The starting design is an 88-residue minibinder with four helices, modelled against copper resistance protein C from Escherichia coli.

Target sequence: HPELKSSVPQADSAVAAPEKIQLNFSENLTVKFSGAKLTMTGMKGMSSHSPMPVAAKVAPGADPKSMVIIPREPLPAGTYRVDWRAVSSDTHPITGNYTFTVK

Starting design: SKAERTRRVFERNRDRIIAEIAAEARANGITNEEIVEEIYERVAEDFLESTVVALEQGSDEEEAASLFSGLPFLARLFLRFLRLYRNQ

Structure prediction before any mutation:
């Protein structure tokens, strides 16, 4: 079944605002049924606010084992959570999540 | 409420939505009906959670759907049913 092998930005990292978020999986995805969402979980100096959904598109990556999240607007500094769903041809949907920080 | 109408639309049209997902799944090598039903259930839940929050905050339906976790096929599928049946 699909497992998240790596991501850019990496889980638990702090980076400059990325133009896209790439998720790399252990096997080919049926990307049409896969997906991910992005939530801002904290703003600089205000990390305890209510989570805010972030508008983004999800698209296939260049590699059949990858997909990308493309935020609609540049990401402000803060903490973000990615929740993902991966579907391959013969497995039940698998889900997971991770966080990263934008400086 | 918009949330209740949206849930009702998806509940009333469950079999039709699953049939659309199943047709596309077969074209992509997924023939197990349990998997197709799980895709529907997970995606519908994600759409309702995203759409409900945004609609209650005053967003229009297209803006709310941009917060949805799916790729264009799934987003367009659920939006099509919402748009066709939202006034039932």
């Amino acid at each position: 079944h699909p497992e998240l092998k790596s991501s850019v930005p990496q889980a638990d990292s702090a980076v400059a605002a990325p133009e896209k978020i790439q998720l790399n999986f252990s096997e080919n995805l049926t990307v049409k049924f896969s997906g991910a969402k992005l939530t801002m979980t904290g703003m600089k100096g205000m990390s305890s606010h209510s989570p805010m959904p972030v508008a983004a598109k999800v698209a296939p990556g260049a590699d059949p084992k990858s997909m990308v999240i493309i935020p609609r607007e540049p990401l402000p500094a803060g903490t973000y959570r990615v929740d993902w769903r991966a579907v391959s041809s013969d497995t039940h949907p698998i889900t997971g999540n991770y966080t990263f920080t934008v400086k | 409420s918009k949330a209740e109408r949206t849930r009702r639309v998806f509940e009333r049209n469950r079999d039709r939505i699953i049939a659309e997902i199943a047709a596309e799944a077969r074209a992509n090598g997924i023939t197990n009906e349990e998997i197709v039903e799980e895709i529907y259930e997970r995606v519908a839940e994600d759409f309702l959670e995203s759409t409900v929050v945004a609609l209650e905050q005053g967003s229009d339906e297209e803006e709310a759907a941009s917060l949805f976790s799916g790729l264009p096929f799934l987003a367009r599928l659920f939006l099509r049913f919402l748009r066709l049946y939202r006034n039932q």

All structures here are computed, and the effect of each edit is inferred from those predictions rather than measured.

The binder gathers Ile21, Ala25, Ile30, Ile39, Phe73 and Leu74 around the target's Phe33, which sits on a short helix. Salt bridges join binder Glu24, Asp46 and Glu49 to target Lys32, Arg85 and Lys37, respectively. The start of the binder's second helix lies against the target loop running from Asp90 to Pro93, while Leu67 on its third helix rests on target Ala55.

## Mutant 1: S66I

S66I leaves predicted affinity essentially unchanged. Ser66, on the binder's third helix, only grazes target Ala55, Ala56 and Arg72, and isoleucine merely brushes Ala56. Nearby, binder Leu67 trades its packing on target Ala55 for a backbone hydrogen bond with Ala56. The added hydrocarbon seems to find little to bury against, and the starting design remains the incumbent, the best design so far.

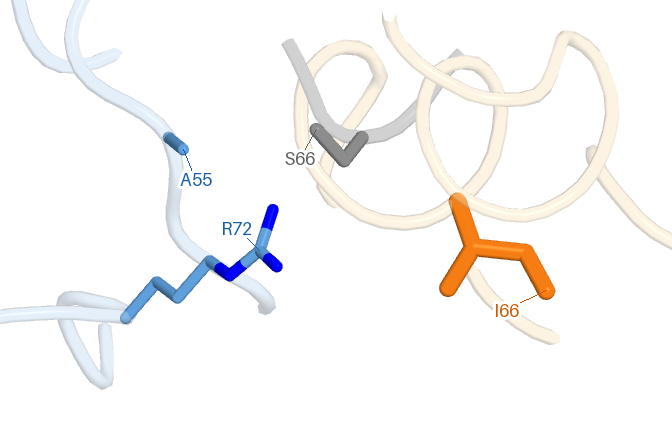
S66I is shown near target Ala55 and Arg72, with the old side chain gray, the new one orange and target residues blue. The close-ups each come from a single predicted structure, whose polar contacts are dashed; the description keeps to bonds found in a majority of the models.

## Mutant 2: I30A

I30A is predicted to destabilize the complex severely. From the loop after the first helix, binder Ile30 touches target Thr30, Phe33 and Ser89. With alanine, the binder cannot be placed reliably. A lone methyl group is probably too short to fill the space between those target residues.

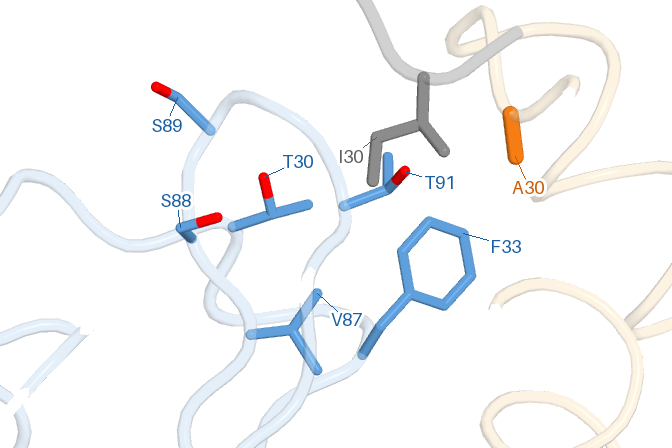
I30A is shown among target Thr30, Phe33, Val87, Ser88, Ser89 and Thr91.

## Mutant 3: A25L+V43Y

A25L+V43Y ranks far lower than the incumbent. Binder Ala25 sits against target Phe33, while Val43, on the second helix, just reaches target Arg85. Both edits add bulk and may crowd a close fit, but the mutant has no dependable pose, and neither can be blamed alone.

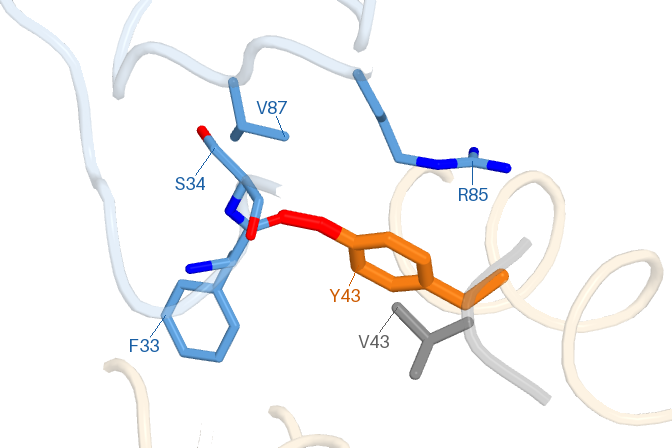
V43Y appears with target Phe33, Ser34, Arg85 and Val87.

## Mutant 4: I21Y

I21Y brings a large predicted loss. Ile21, on the binder's first helix, forms part of the hydrophobic surface around target Phe33. The mutant's placement is too uncertain to read contacts from, though a long, rigid ring with a polar tip plausibly fits this surface less well than compact isoleucine.

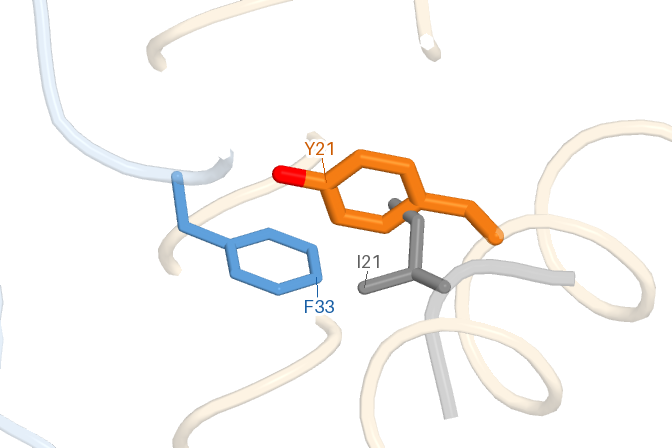
I21Y is drawn beside target Phe33.

## Mutant 5: F47D+L71G

F47D+L71G is computed to be about neutral. Binder Phe47, on the second helix, has no consistent target contact, and aspartate there only skims target Lys37. In the loop before the binder's last helix, Leu71 lies against target Val31, Val58 and Pro60. Glycine gives up that packing for a backbone hydrogen bond with target Ser34. Elsewhere, binder Glu49 loses its salt bridge to target Lys37 as binder Asp46 gains a hydrogen bond to it. These exchanges may cancel, and neither edit is kept.

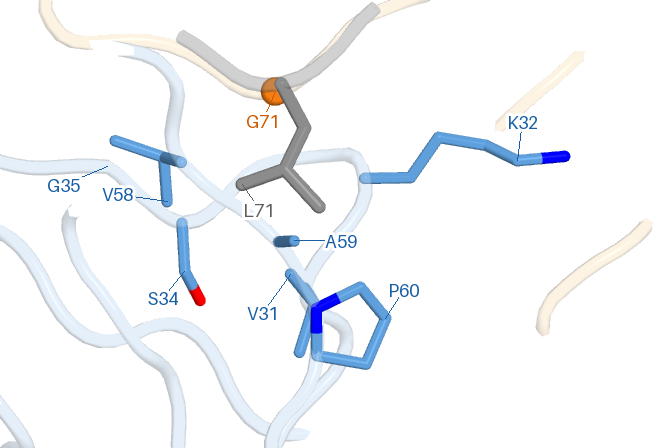
L71G is shown with nearby target residues, including Val31, Ser34, Val58 and Pro60.

## Mutant 6: G70H

G70H is expected to reduce affinity sharply. The binder's loop residue Gly70 lightly touches target Ser34, Gly35 and Val58, and with histidine no trustworthy arrangement emerges. Such faint starting contacts do not explain the size of the loss.

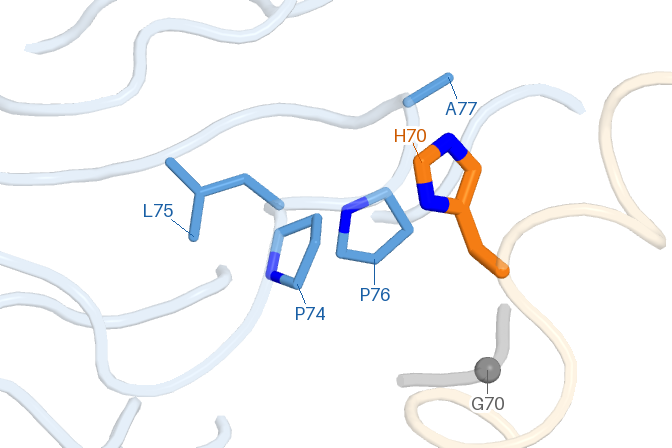
G70H is shown with the old binder laid onto the new pose, near target Pro74, Leu75, Pro76 and Ala77.

## Mutant 7: I35N

I35N is computed to be strongly unfavorable. Ile35, early in the binder's second helix, leans on target Asp90 and Thr91, whereas the mutant has no well-defined position on the target. Asparagine is similar in size but polar, which suggests that this spot needs nonpolar surface, even against polar neighbors.

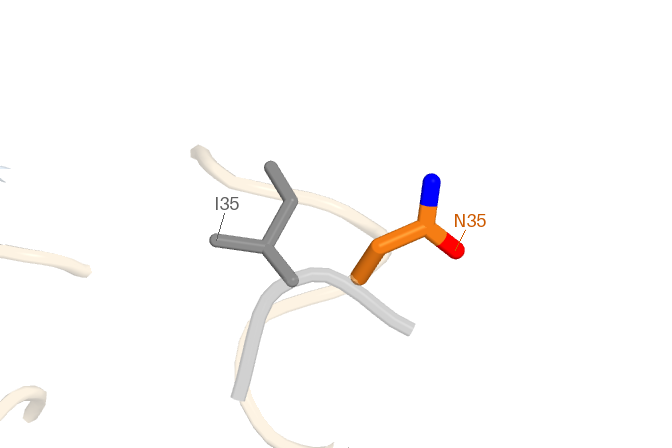
I35N is shown with the old binder laid onto the new pose and no target residue close enough to draw.

## Mutant 8: F73M

F73M is expected to enhance affinity greatly. On the binder's fourth helix, Phe73 contacts only target Phe33, while methionine reaches both Phe33 and Lys32. Farther away, binder Gln57 gains a hydrogen bond to the backbone of target Pro53. Methionine is hydrophobic but flexible, so it may follow the target's aromatic ring and lysine stem more closely than a rigid ring can. This mutant becomes the incumbent.

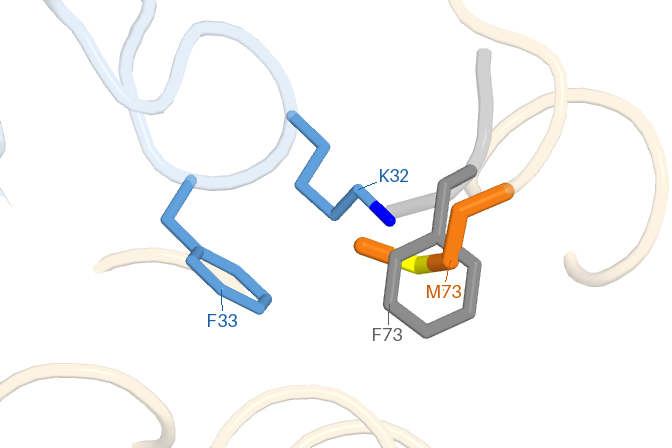
F73M appears next to target Lys32 and Phe33.

## Mutant 9: S69W+M73Q

With S69W+M73Q, the design ranks far lower. Binder Ser69, on the third helix, hydrogen-bonds to target Lys57. In a shifted pose, tryptophan instead spreads over target Gly35 to Lys37 and Asp83 to Arg85. Meanwhile, binder Gln73 makes no lasting contact, and binder Glu24 loses its hold on target Lys32 and Phe33. The new packing apparently cannot replace the grip around Phe33, though the effects of the two edits cannot be separated.

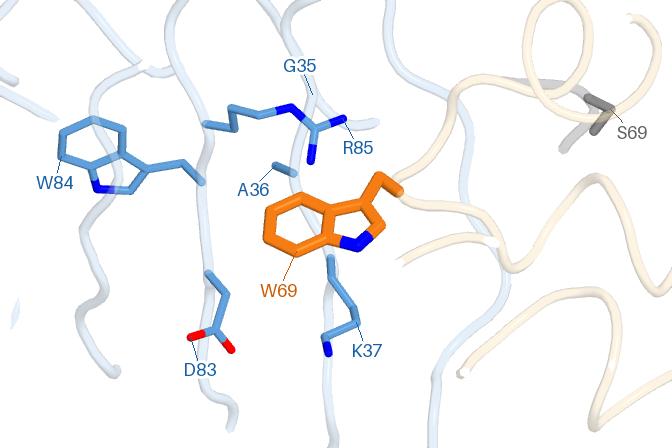
S69W is shown with the old binder laid onto the new pose, beside target Gly35 to Lys37 and Asp83 to Arg85.

## Mutant 10: N28E

N28E is predicted to stabilize the complex. In the incumbent, Asn28 on the binder's first helix hydrogen-bonds to target Lys32 and touches both it and Phe33. Glutamate keeps that packing, extends it to target Thr30 and forms a salt bridge with Lys32. Pairing opposite charges likely outweighs the packing that binder Glu24 loses on the same lysine. N28E joins F73M in the incumbent.

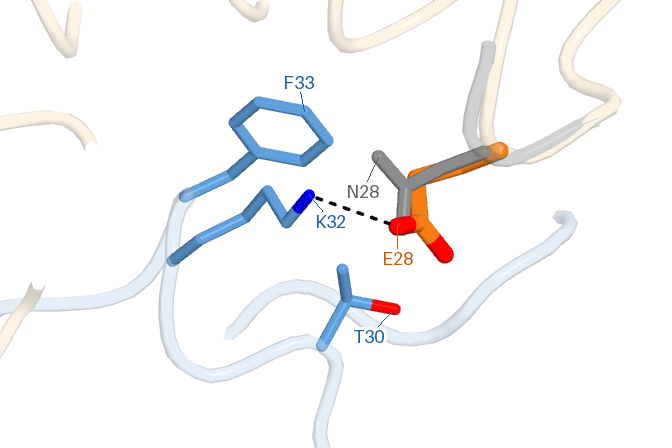
N28E is drawn with target Thr30, Lys32 and Phe33.

## Mutant 11: R42A

For R42A, the result is a large predicted loss. Arg42, on the binder's second helix, lies along target Arg85 and Pro93. Alanine still touches Arg85 and adds a backbone hydrogen bond, but falls short of Pro93. Binder Ile35 and Ile39 also let go of target Thr91 and Pro93, respectively. In this background, shortening the side chain seems to loosen the helix from the target loop.

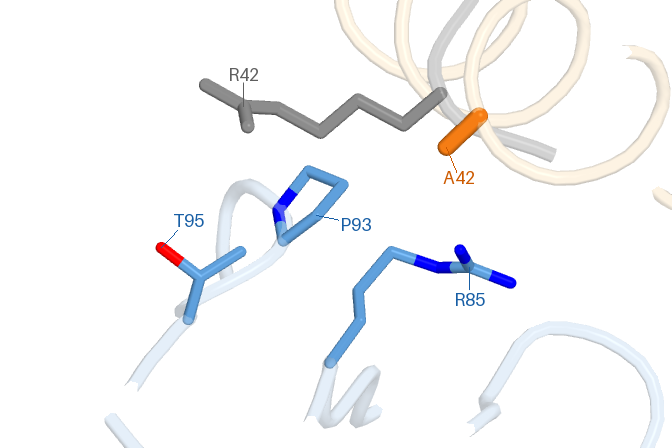
R42A is shown near target Arg85, Pro93 and Thr95.

## Mutant 12: V43W+Q57Y

V43W+Q57Y is predicted to destabilize the complex substantially. In the incumbent, binder Val43 contacts target Phe33, and Gln57, late in the second helix, engages target Pro53, Ala55 and Arg72. The mutant sits differently: Trp43 only brushes target Arg85, Tyr57 moves to target His49, and binder Glu28 stops packing against target Lys32 and Phe33. Either large ring could be displacing the binder.

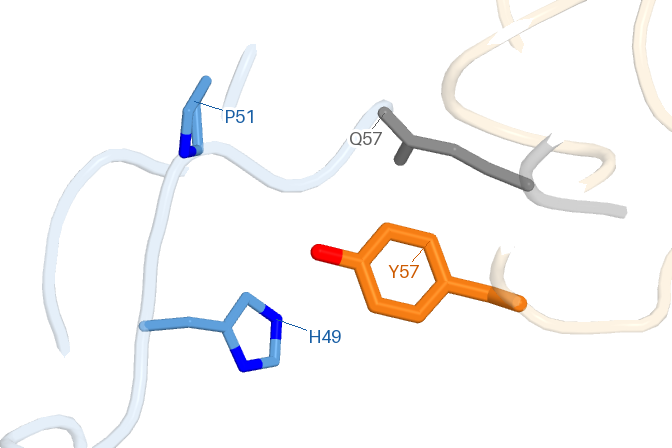
Q57Y is shown with the old binder laid onto the new pose, near target His49 and Pro51.

## Mutant 13: V43T+L67Y

V43T+L67Y is computed to be highly unfavorable. Threonine resembles valine in shape but swaps a methyl for a hydroxyl, and the contact between binder position 43 and target Phe33 becomes marginal. On the third helix, Tyr67 keeps leucine's contacts with target Ala55 and Arg72, loses Ala56 and adds a hydrogen bond to Arg72. A polar group beside Phe33 could be costly, but this pair alone cannot establish that.

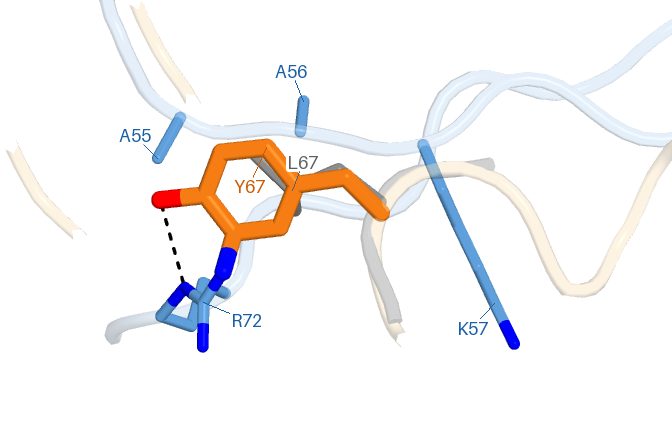
L67Y appears with target Ala55, Ala56, Lys57 and Arg72.

## Mutant 14: R42A+L71N

R42A+L71N yields a predicted gain. Binder Ala42 again touches target Arg85 without reaching Pro93. Asn71 leaves leucine's patch of target Val31, Val58 and Pro60 to rest against Lys32 and hydrogen-bond to its backbone. Binder Glu24 and Met73 gain packing on that lysine, while Glu28 loses it.

R42A alone ranks far lower against the same incumbent, so L71N accounts for the difference between the two mutants. Its amide may anchor the binder loop to the helix bearing target Phe33, although its effect with Arg42 present is untested. Both edits enter the incumbent.

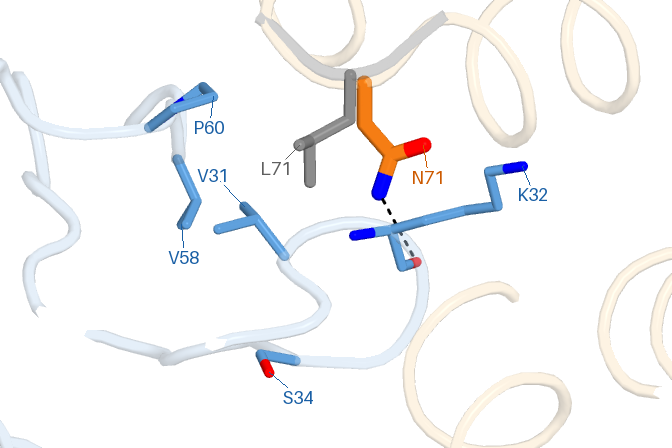
L71N is shown among target Val31, Lys32, Ser34, Val58 and Pro60.

## Mutant 15: L67Y

L67Y on its own ranks level with the incumbent. Tyrosine keeps target Ala55 and exchanges Ala56 for packing and a hydrogen bond with Arg72, while binder Ile30 and Ile35 lose contact with target Phe33 and Thr91, respectively. The edit is not retained. Its neutrality points to V43T as the likelier cause of the loss in mutant 13, though the backgrounds differ.

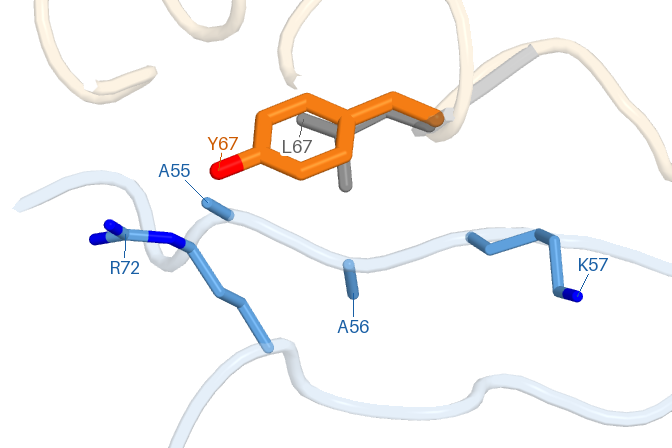
L67Y is drawn beside target Ala55, Ala56, Lys57 and Arg72.

## Mutant 16: G70F

G70F makes no appreciable difference to expected affinity. Binder Gly70 now skims the target strand from Lys57 to Pro60, and phenylalanine settles on Lys57 and Ala59, while binder Gln57 loses its packing on target Ala55. Since a ring is tolerated here, bulk alone is a doubtful explanation for the result with G70H, which was made in an earlier background. The incumbent keeps glycine.

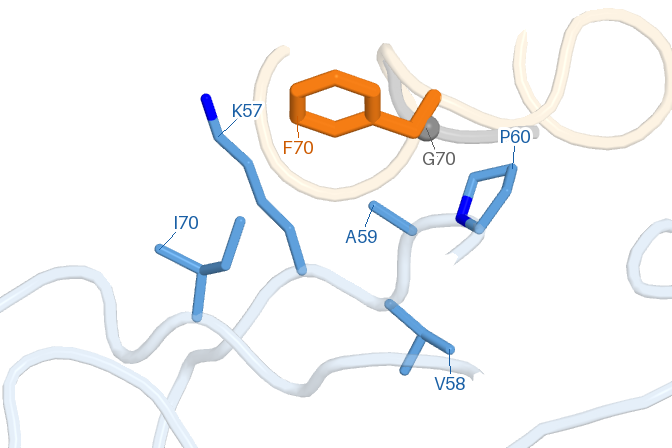
G70F is shown near target Lys57, Val58, Ala59, Pro60 and Ile70.

## Mutant 17: A42S+G58K

A42S+G58K produces neither a predicted gain nor a loss. Binder Ser42 adds a hydrogen bond to target Arg85. In the loop after the second helix, Gly58 hardly reaches target Arg72, whereas lysine lies against it and forms a salt bridge with target Glu73. That also puts two positive charges close together, and binder Glu63 loses its salt bridge to target Arg72 as binder Gln57 loses its hydrogen bond to target Pro53. The new contacts appear only to offset these costs, so the incumbent stands.

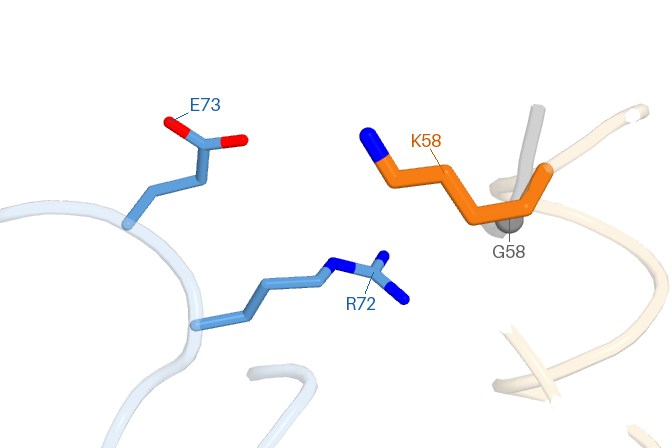
G58K appears beside target Arg72 and Glu73.

## The best design and what the target wants

The best design overall is mutant 14, which carries N28E+R42A+L71N+F73M. It ranks far higher than the start, and its interface is predicted with confidence.

Final sequence: SKAERTRRVFERNRDRIIAEIAAEARAEGITNEEIVEEIYEAVAEDFLESTVVALEQGSDEEEAASLFSGNPMLARLFLRFLRLYRNQ

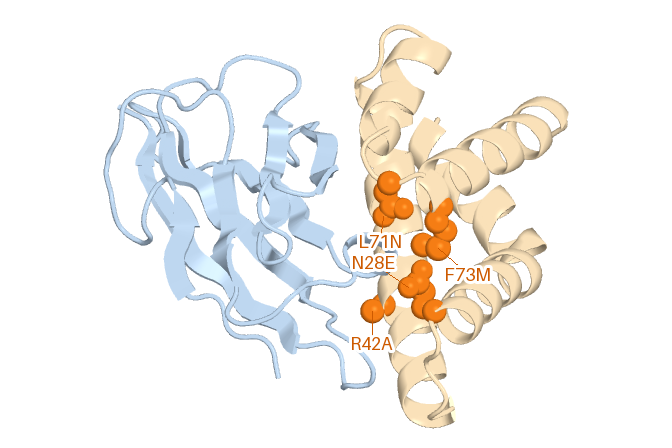
The whole final complex is shown with the target pale blue, the binder pale orange and the side chains that differ from the start as orange spheres.

The predictions favor a close hydrophobic fit around target Phe33, supplied by binder Ala25, Ile30, Ile39, Val43 and a flexible Met73, with isoleucine retained at position 21. Beside it, target Lys32 is best served by acidic side chains at binder positions 24 and 28 and, at least alongside Ala42, a small amide at 71 that bonds to its backbone.

Along the second helix, the favored design sets nonpolar Ile35 and hydrogen-bonding Glu38 against the target loop around His92, and pairs Asp46 and Glu49 with target Arg85 and Lys37. Binder Val53, Gln57, Glu63 and Leu67 cover the patch around target Ala55 and Arg72. Larger side chains at binder positions 66, 67 and 70 bring no predicted benefit.

The predictions argue against shrinking binder Ile30, making Ile35 polar, placing tyrosine at 21 or histidine at 70, and cutting Arg42 to alanine without Asn71. Less certainly, because the evidence comes from paired edits, they also disfavor aromatic or polar side chains at binder position 43, and new contacts elsewhere that come at the expense of the fit around target Lys32 and Phe33.